Scientist: The target is an ArnR1-like winged helix-turn-helix domain-containing protein from Methanosarcinales: MRDLIITSNRNYNGDILRKDRSRWEIVQDLLKVTKEEKKVKKTRIMQGAYLDWRNFQRYFVFLLEEGLIENCDSNCYEITKRGEELIRRLDQVDEILNRKV

The starting design is a 94-residue minibinder: ESFREVAERLLELLREHASSEEMEEELDLFERHLDEFEEALREGGGEPFREFYRDLFEDIADDLRETGSPEKVRRLAEVFEELREDMFRVVREQ

Where do they meet?

Colleague: Mainly the binder's third and fourth helices cover target Trp24, Phe62, Leu86, Val93 and Ile96, among charged neighbours such as Arg23, Glu85 and Arg89. All structures and binding effects here are computed, not measured.

Scientist: Rate the binder changes E82Q and D86I as positive, negative or null for affinity.

Colleague: Positive, the model predicts. Both acids paired with target Arg89, but Asp86 also sat near target Glu85. Gln82 hydrogen-bonds to that arginine instead, while Ile86 lies against target Glu85 and Leu86. Trading repulsion for nonpolar contact may help. This becomes the current lead.

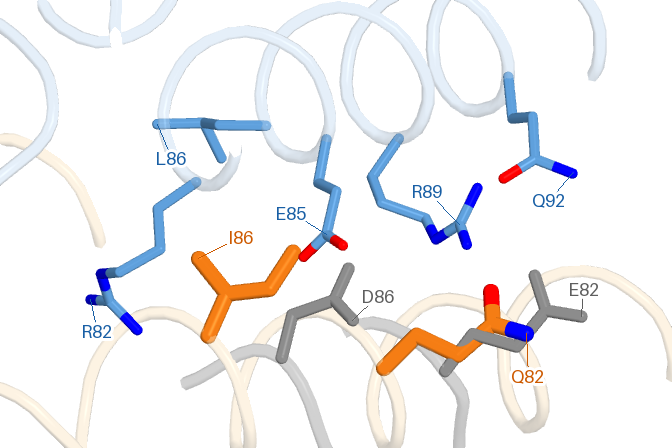
D86I and E82Q, old side chains gray and new orange, with target Arg82, Glu85, Leu86 and Arg89 in blue. Dashes in these pictures mark polar contacts in a single prediction; the text follows the consensus of the predictions, so the two can differ.

Scientist: Would you expect E47K, L56M and K72N to help it engage the target?

Colleague: No, they should hinder it severely, and no reliable pose emerges. Leu56 rested on target Trp24 and Val93, Lys72 on Ile96, and Glu47 grazed Arg58. The cause is unclear.

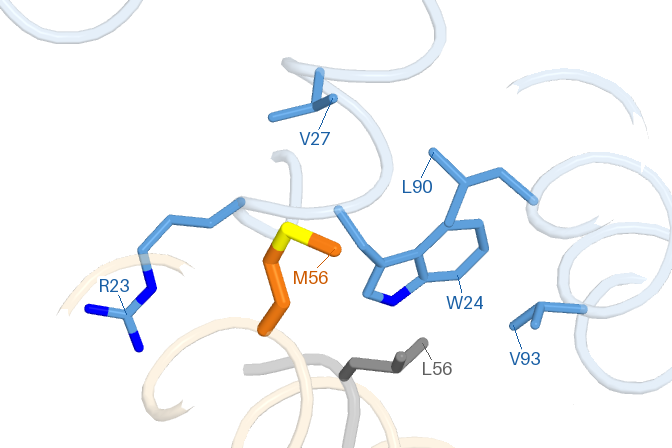
L56M beside target Trp24, Leu90 and Val93.

Scientist: With P48W, L56W and D59M, is the binder stronger or weaker?

Colleague: Weaker, by prediction. Both tryptophans touch more of the target, but Met59 gives up Asp59's hydrogen bonds to target Ser22 and Trp24 and its salt bridge to Arg99. Extra bulk may not repay those polar bonds.

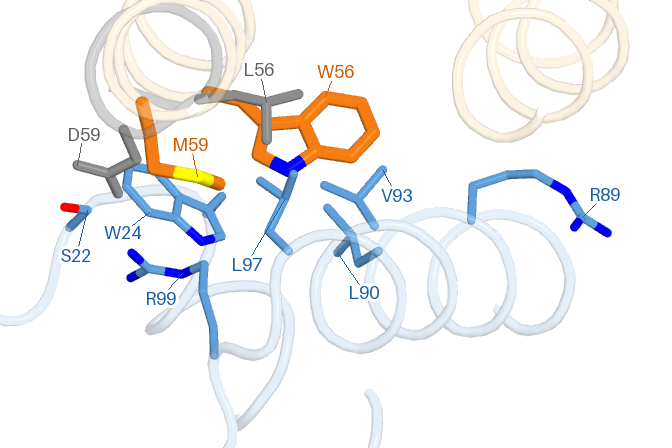
D59M and L56W near target Ser22, Trp24, Val93 and Arg99.

Scientist: Is the G45L, F80L, L83V variant a poorer binder than the current lead?

Colleague: No, it is predicted to be better, and becomes the current lead. Loop position 45 and helix position 80 make no lasting target contact before or after, and Val83 meets target Arg89 as Leu83 did. Binder Val79 gains contact with target Arg89 and Val93, so the fourth helix may seat better, though no single change can be credited.

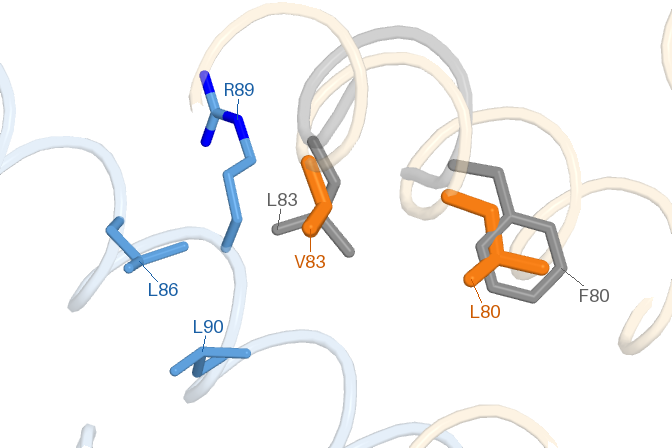
L83V and F80L near target Leu86, Arg89 and Leu90.

Scientist: I wonder whether L56E, I60V and I86Q weaken binding.

Colleague: Yes, greatly, in the prediction, leaving no trustworthy pose. Ile60 only brushed target Leu97, but Leu56 and Ile86 covered nonpolar surface. Burying a charge against target Trp24 and Val93 is plausibly costly.

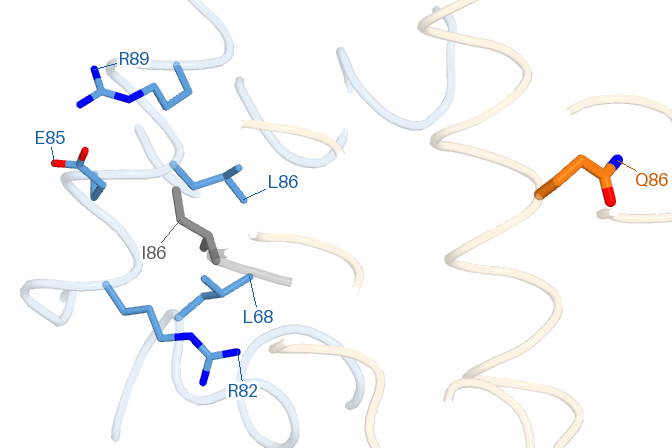
I86Q, laid onto the earlier pose, near target Arg82, Glu85 and Leu86.

Scientist: How do you rate E47M, R75D and L76H?

Colleague: Strongly negative, most likely; the model cannot place the binder confidently. Glu47 was marginal, whereas Arg75 and Leu76 both leaned on target Ile96. A short acid and a polar ring probably cover it poorly.

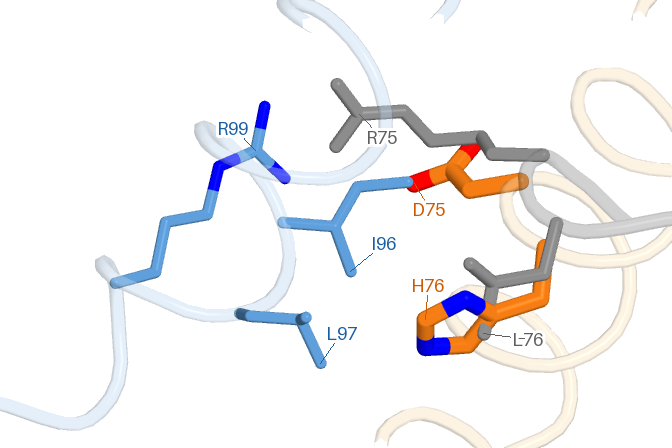
L76H and R75D near target Ile96, Leu97 and Arg99.

Scientist: Should P48E, Q82F and I86M help engagement?

Colleague: No, predicted engagement is about the same, so the current lead stays. Glu48 loses Pro48's fit against target Tyr59 and Phe62. Phe82 swaps a hydrogen bond for packing on target Glu85, Leu86 and Arg89, and Met86 still reaches Leu86. Gains and losses may cancel.

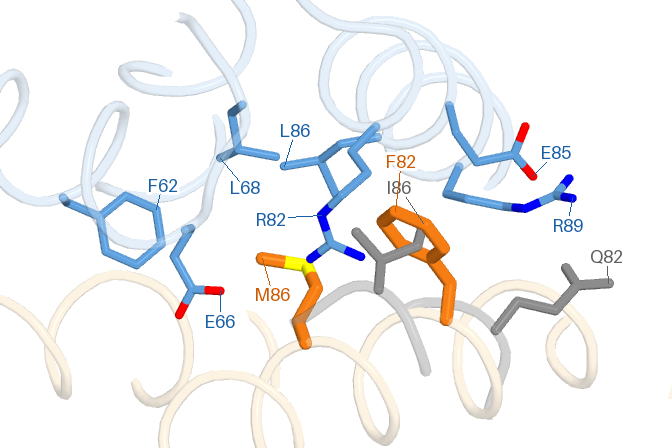
I86M and Q82F near target Glu66, Glu85, Leu86 and Arg89.

Scientist: Would F49T, E51Q and D63A make it stronger or weaker?

Colleague: Much weaker, as modelled. Thr49 hydrogen-bonds to target Glu66 but leaves Phe62. Gln51 loses salt bridges to target Arg23 and Arg58 and a hydrogen bond to Tyr59, and Ala63 cannot bond to target Asn98's backbone. Any of these could matter.

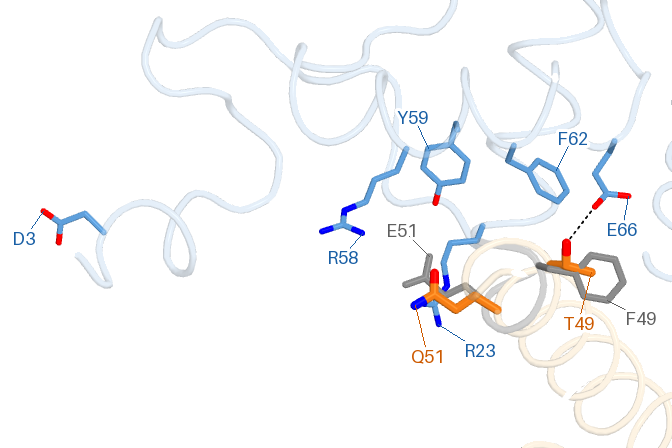
E51Q and F49T near target Arg23, Arg58, Phe62 and Glu66.

Scientist: Is the D59T, V83G variant poorer than the current lead?

Colleague: Yes, it is predicted to be poorer. Thr59 keeps the hydrogen bond to target Trp24 but loses the links to Ser22 and Arg99. Gly83 hardly reaches target Arg89, and glycine may also loosen the helix.

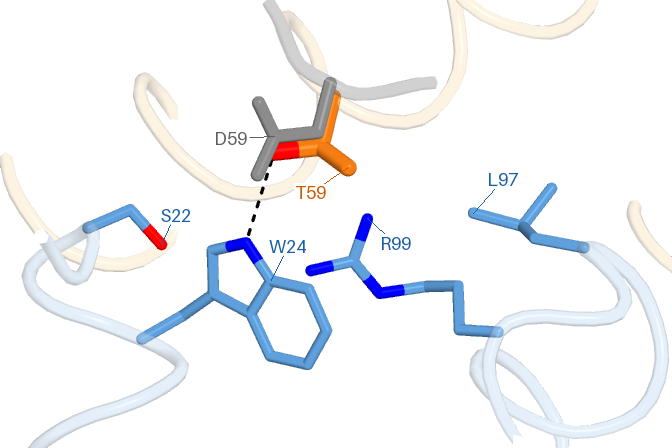
D59T near target Ser22, Trp24 and Arg99.

Scientist: Can you tell me whether E51R and F52R weaken it?

Colleague: Yes, drastically by prediction, with no dependable pose. Glu51 paired with two target arginines, and Phe52 nestled against target Trp24, Val27 and Leu90. Positive charge probably suits neither place.

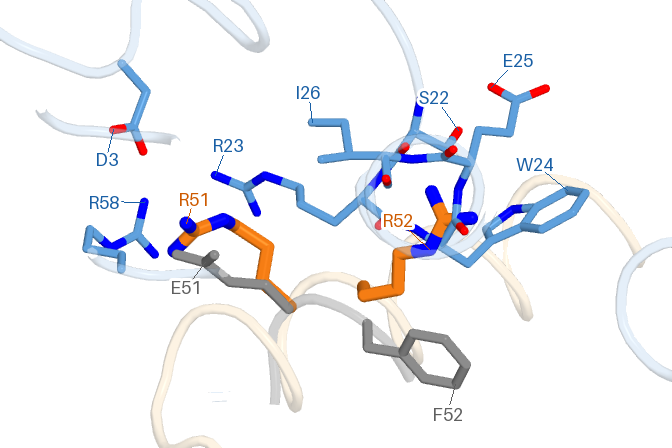
F52R and E51R, laid onto the earlier pose, near target Arg23, Trp24 and Arg58.

Scientist: Rate F52L, L56V and K72R.

Colleague: Very negative, most likely, again without a credible pose. Arg72 keeps the charge of the lysine that touched target Ile96. Leu52 and Val56 stay nonpolar but shrink, perhaps underfilling the space around target Trp24.

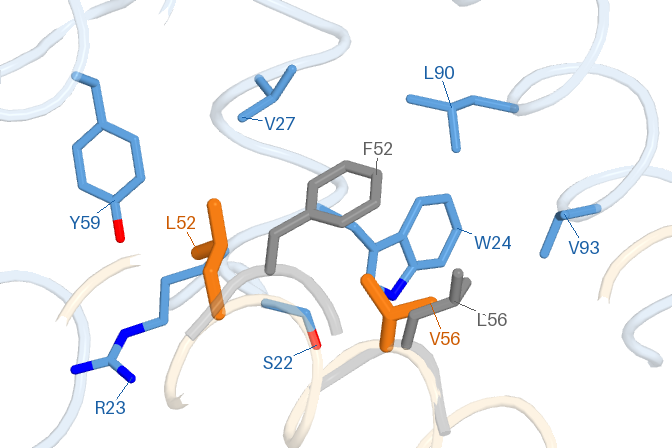
F52L and L56V, laid onto the earlier pose, near target Trp24, Val27 and Val93.

Scientist: Would you expect F52I and V79Y to help?

Colleague: No, they should hinder engagement badly. Ile52 keeps target Trp24 but trades Val27 and Leu90 for Phe62. Tyr79 adds a hydrogen bond to target Arg89's backbone, yet the pose shifts and binder Glu51 loses its links to target Arg58 and Tyr59. The new shapes may not fit the original seating.

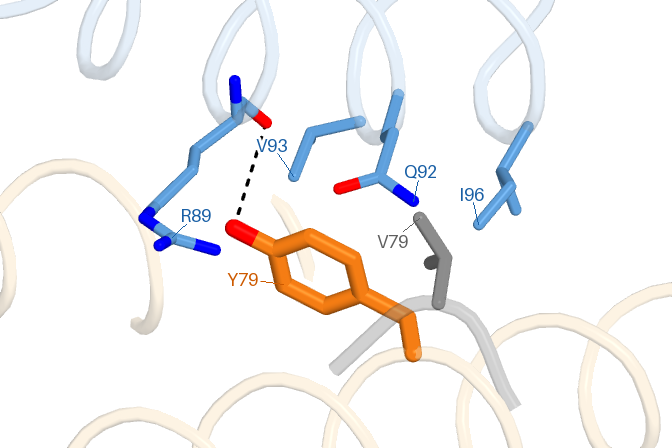
V79Y, with the old binder laid onto the new pose, near target Arg89, Gln92 and Val93.

Scientist: With H33N, Q82D and I86D, stronger or weaker?

Colleague: Far weaker, the model suggests. Position 33 stays off the interface. Asp82 and Asp86 form salt bridges with target Arg89 and Arg82 respectively, but Ile86's packing disappears. Exposed ion pairs may be a poor substitute.

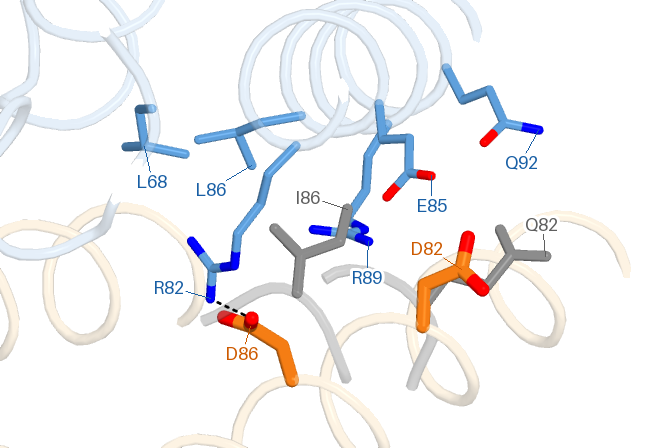
I86D and Q82D near target Arg82, Leu86 and Arg89.

Scientist: Is the E51D, D63W variant a poorer binder?

Colleague: Yes, poorer in the prediction. The shorter Asp51 holds target Arg23 but misses Arg58 and Tyr59, suggesting that reach matters. Trp63 adds contact with target Ile96 while giving up the bond to Asn98's backbone.

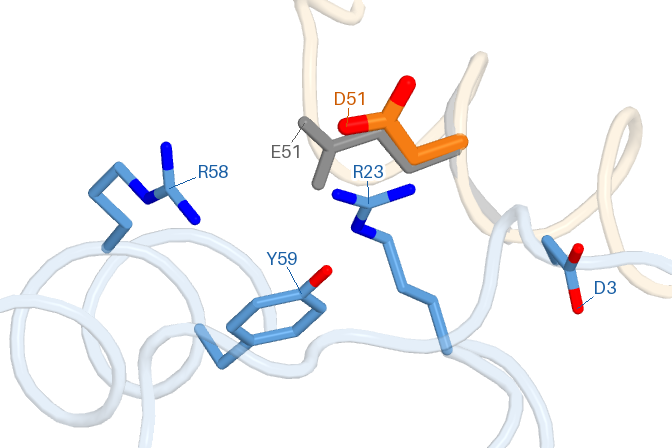
E51D near target Arg23, Arg58 and Tyr59.

Scientist: I wonder if P48K, D63N and I86R weaken binding.

Colleague: Yes, a large drop is predicted. Lys48 loses target Tyr59, and Asn63 bonds to the backbone of target Leu97 instead of Asn98. Arg86 pairs with target Glu85 but leaves Leu86 and approaches Arg89, which may repel it.

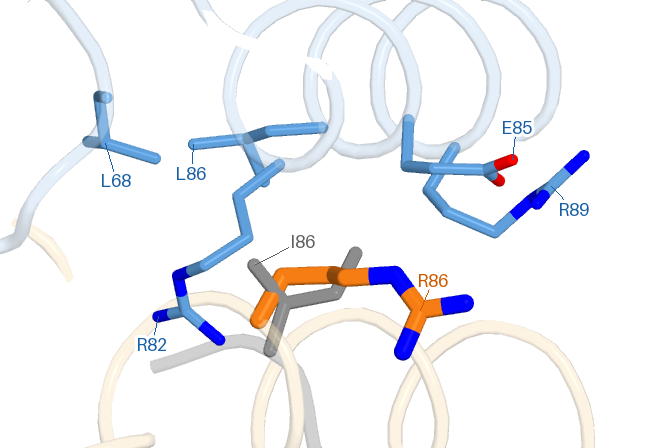
I86R near target Glu85, Leu86 and Arg89.

Scientist: How do you rate A7G, E58R and I86D?

Colleague: Negative, most likely. Position 7 stays clear of the target, and Arg58, replacing a binder glutamate with no steady contact, just skims target Ser22. Asp86 keeps the backbone bond to target Arg82 but exchanges packing for a like charge near Glu85, a plausible cost.

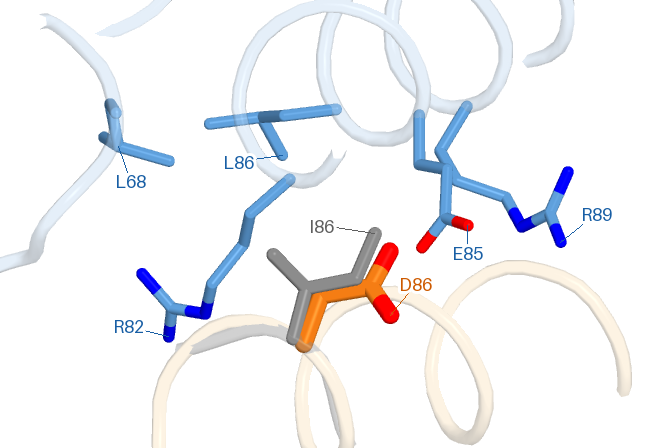
I86D near target Arg82, Glu85 and Leu86.

Scientist: Which design comes out best?

Colleague: The one from round four, carrying G45L, F80L, E82Q, L83V and D86I. It is predicted to bind far better than the start, with a confidently modelled interface: ESFREVAERLLELLREHASSEEMEEELDLFERHLDEFEEALREGLGEPFREFYRDLFEDIADDLRETGSPEKVRRLAEVLEQVREIMFRVVREQ

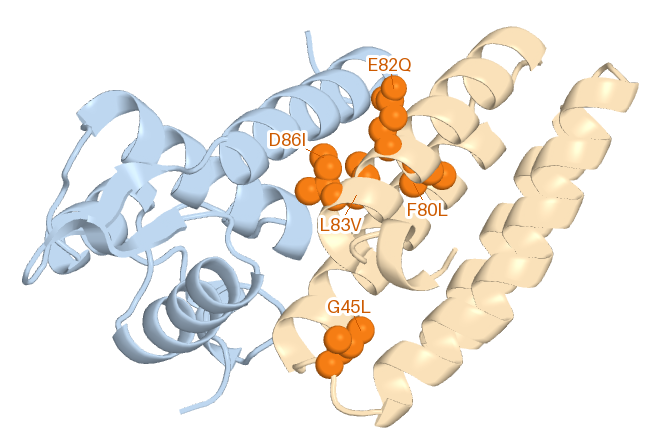
The final complex, target pale blue and binder pale orange, with side chains that differ from the start as orange spheres.

Scientist: So what does this target want?

Colleague: Changes came in groups, so individual preferences are inferences. On the binder's third helix, the predictions favor Phe52 and Leu56 around target Trp24, with Pro48 and Phe49 on target Phe62. They also favor well-placed acids: Glu51 reaching target Arg23 and Arg58, Asp59 bonding to Ser22, Trp24 and Arg99, and Asp63 meeting Asn98's backbone.

On the fourth helix, they favor Lys72, Arg75 and Leu76 covering target Ile96, and compact valines at 79 and 83 against target Arg89. A neutral residue seems to suit 82, and a nonpolar one such as isoleucine suits 86, over target Leu86. They disfavor charge at 52, 56 or 86, smaller side chains around target Trp24, and bulk gained at the expense of those acids' bonds.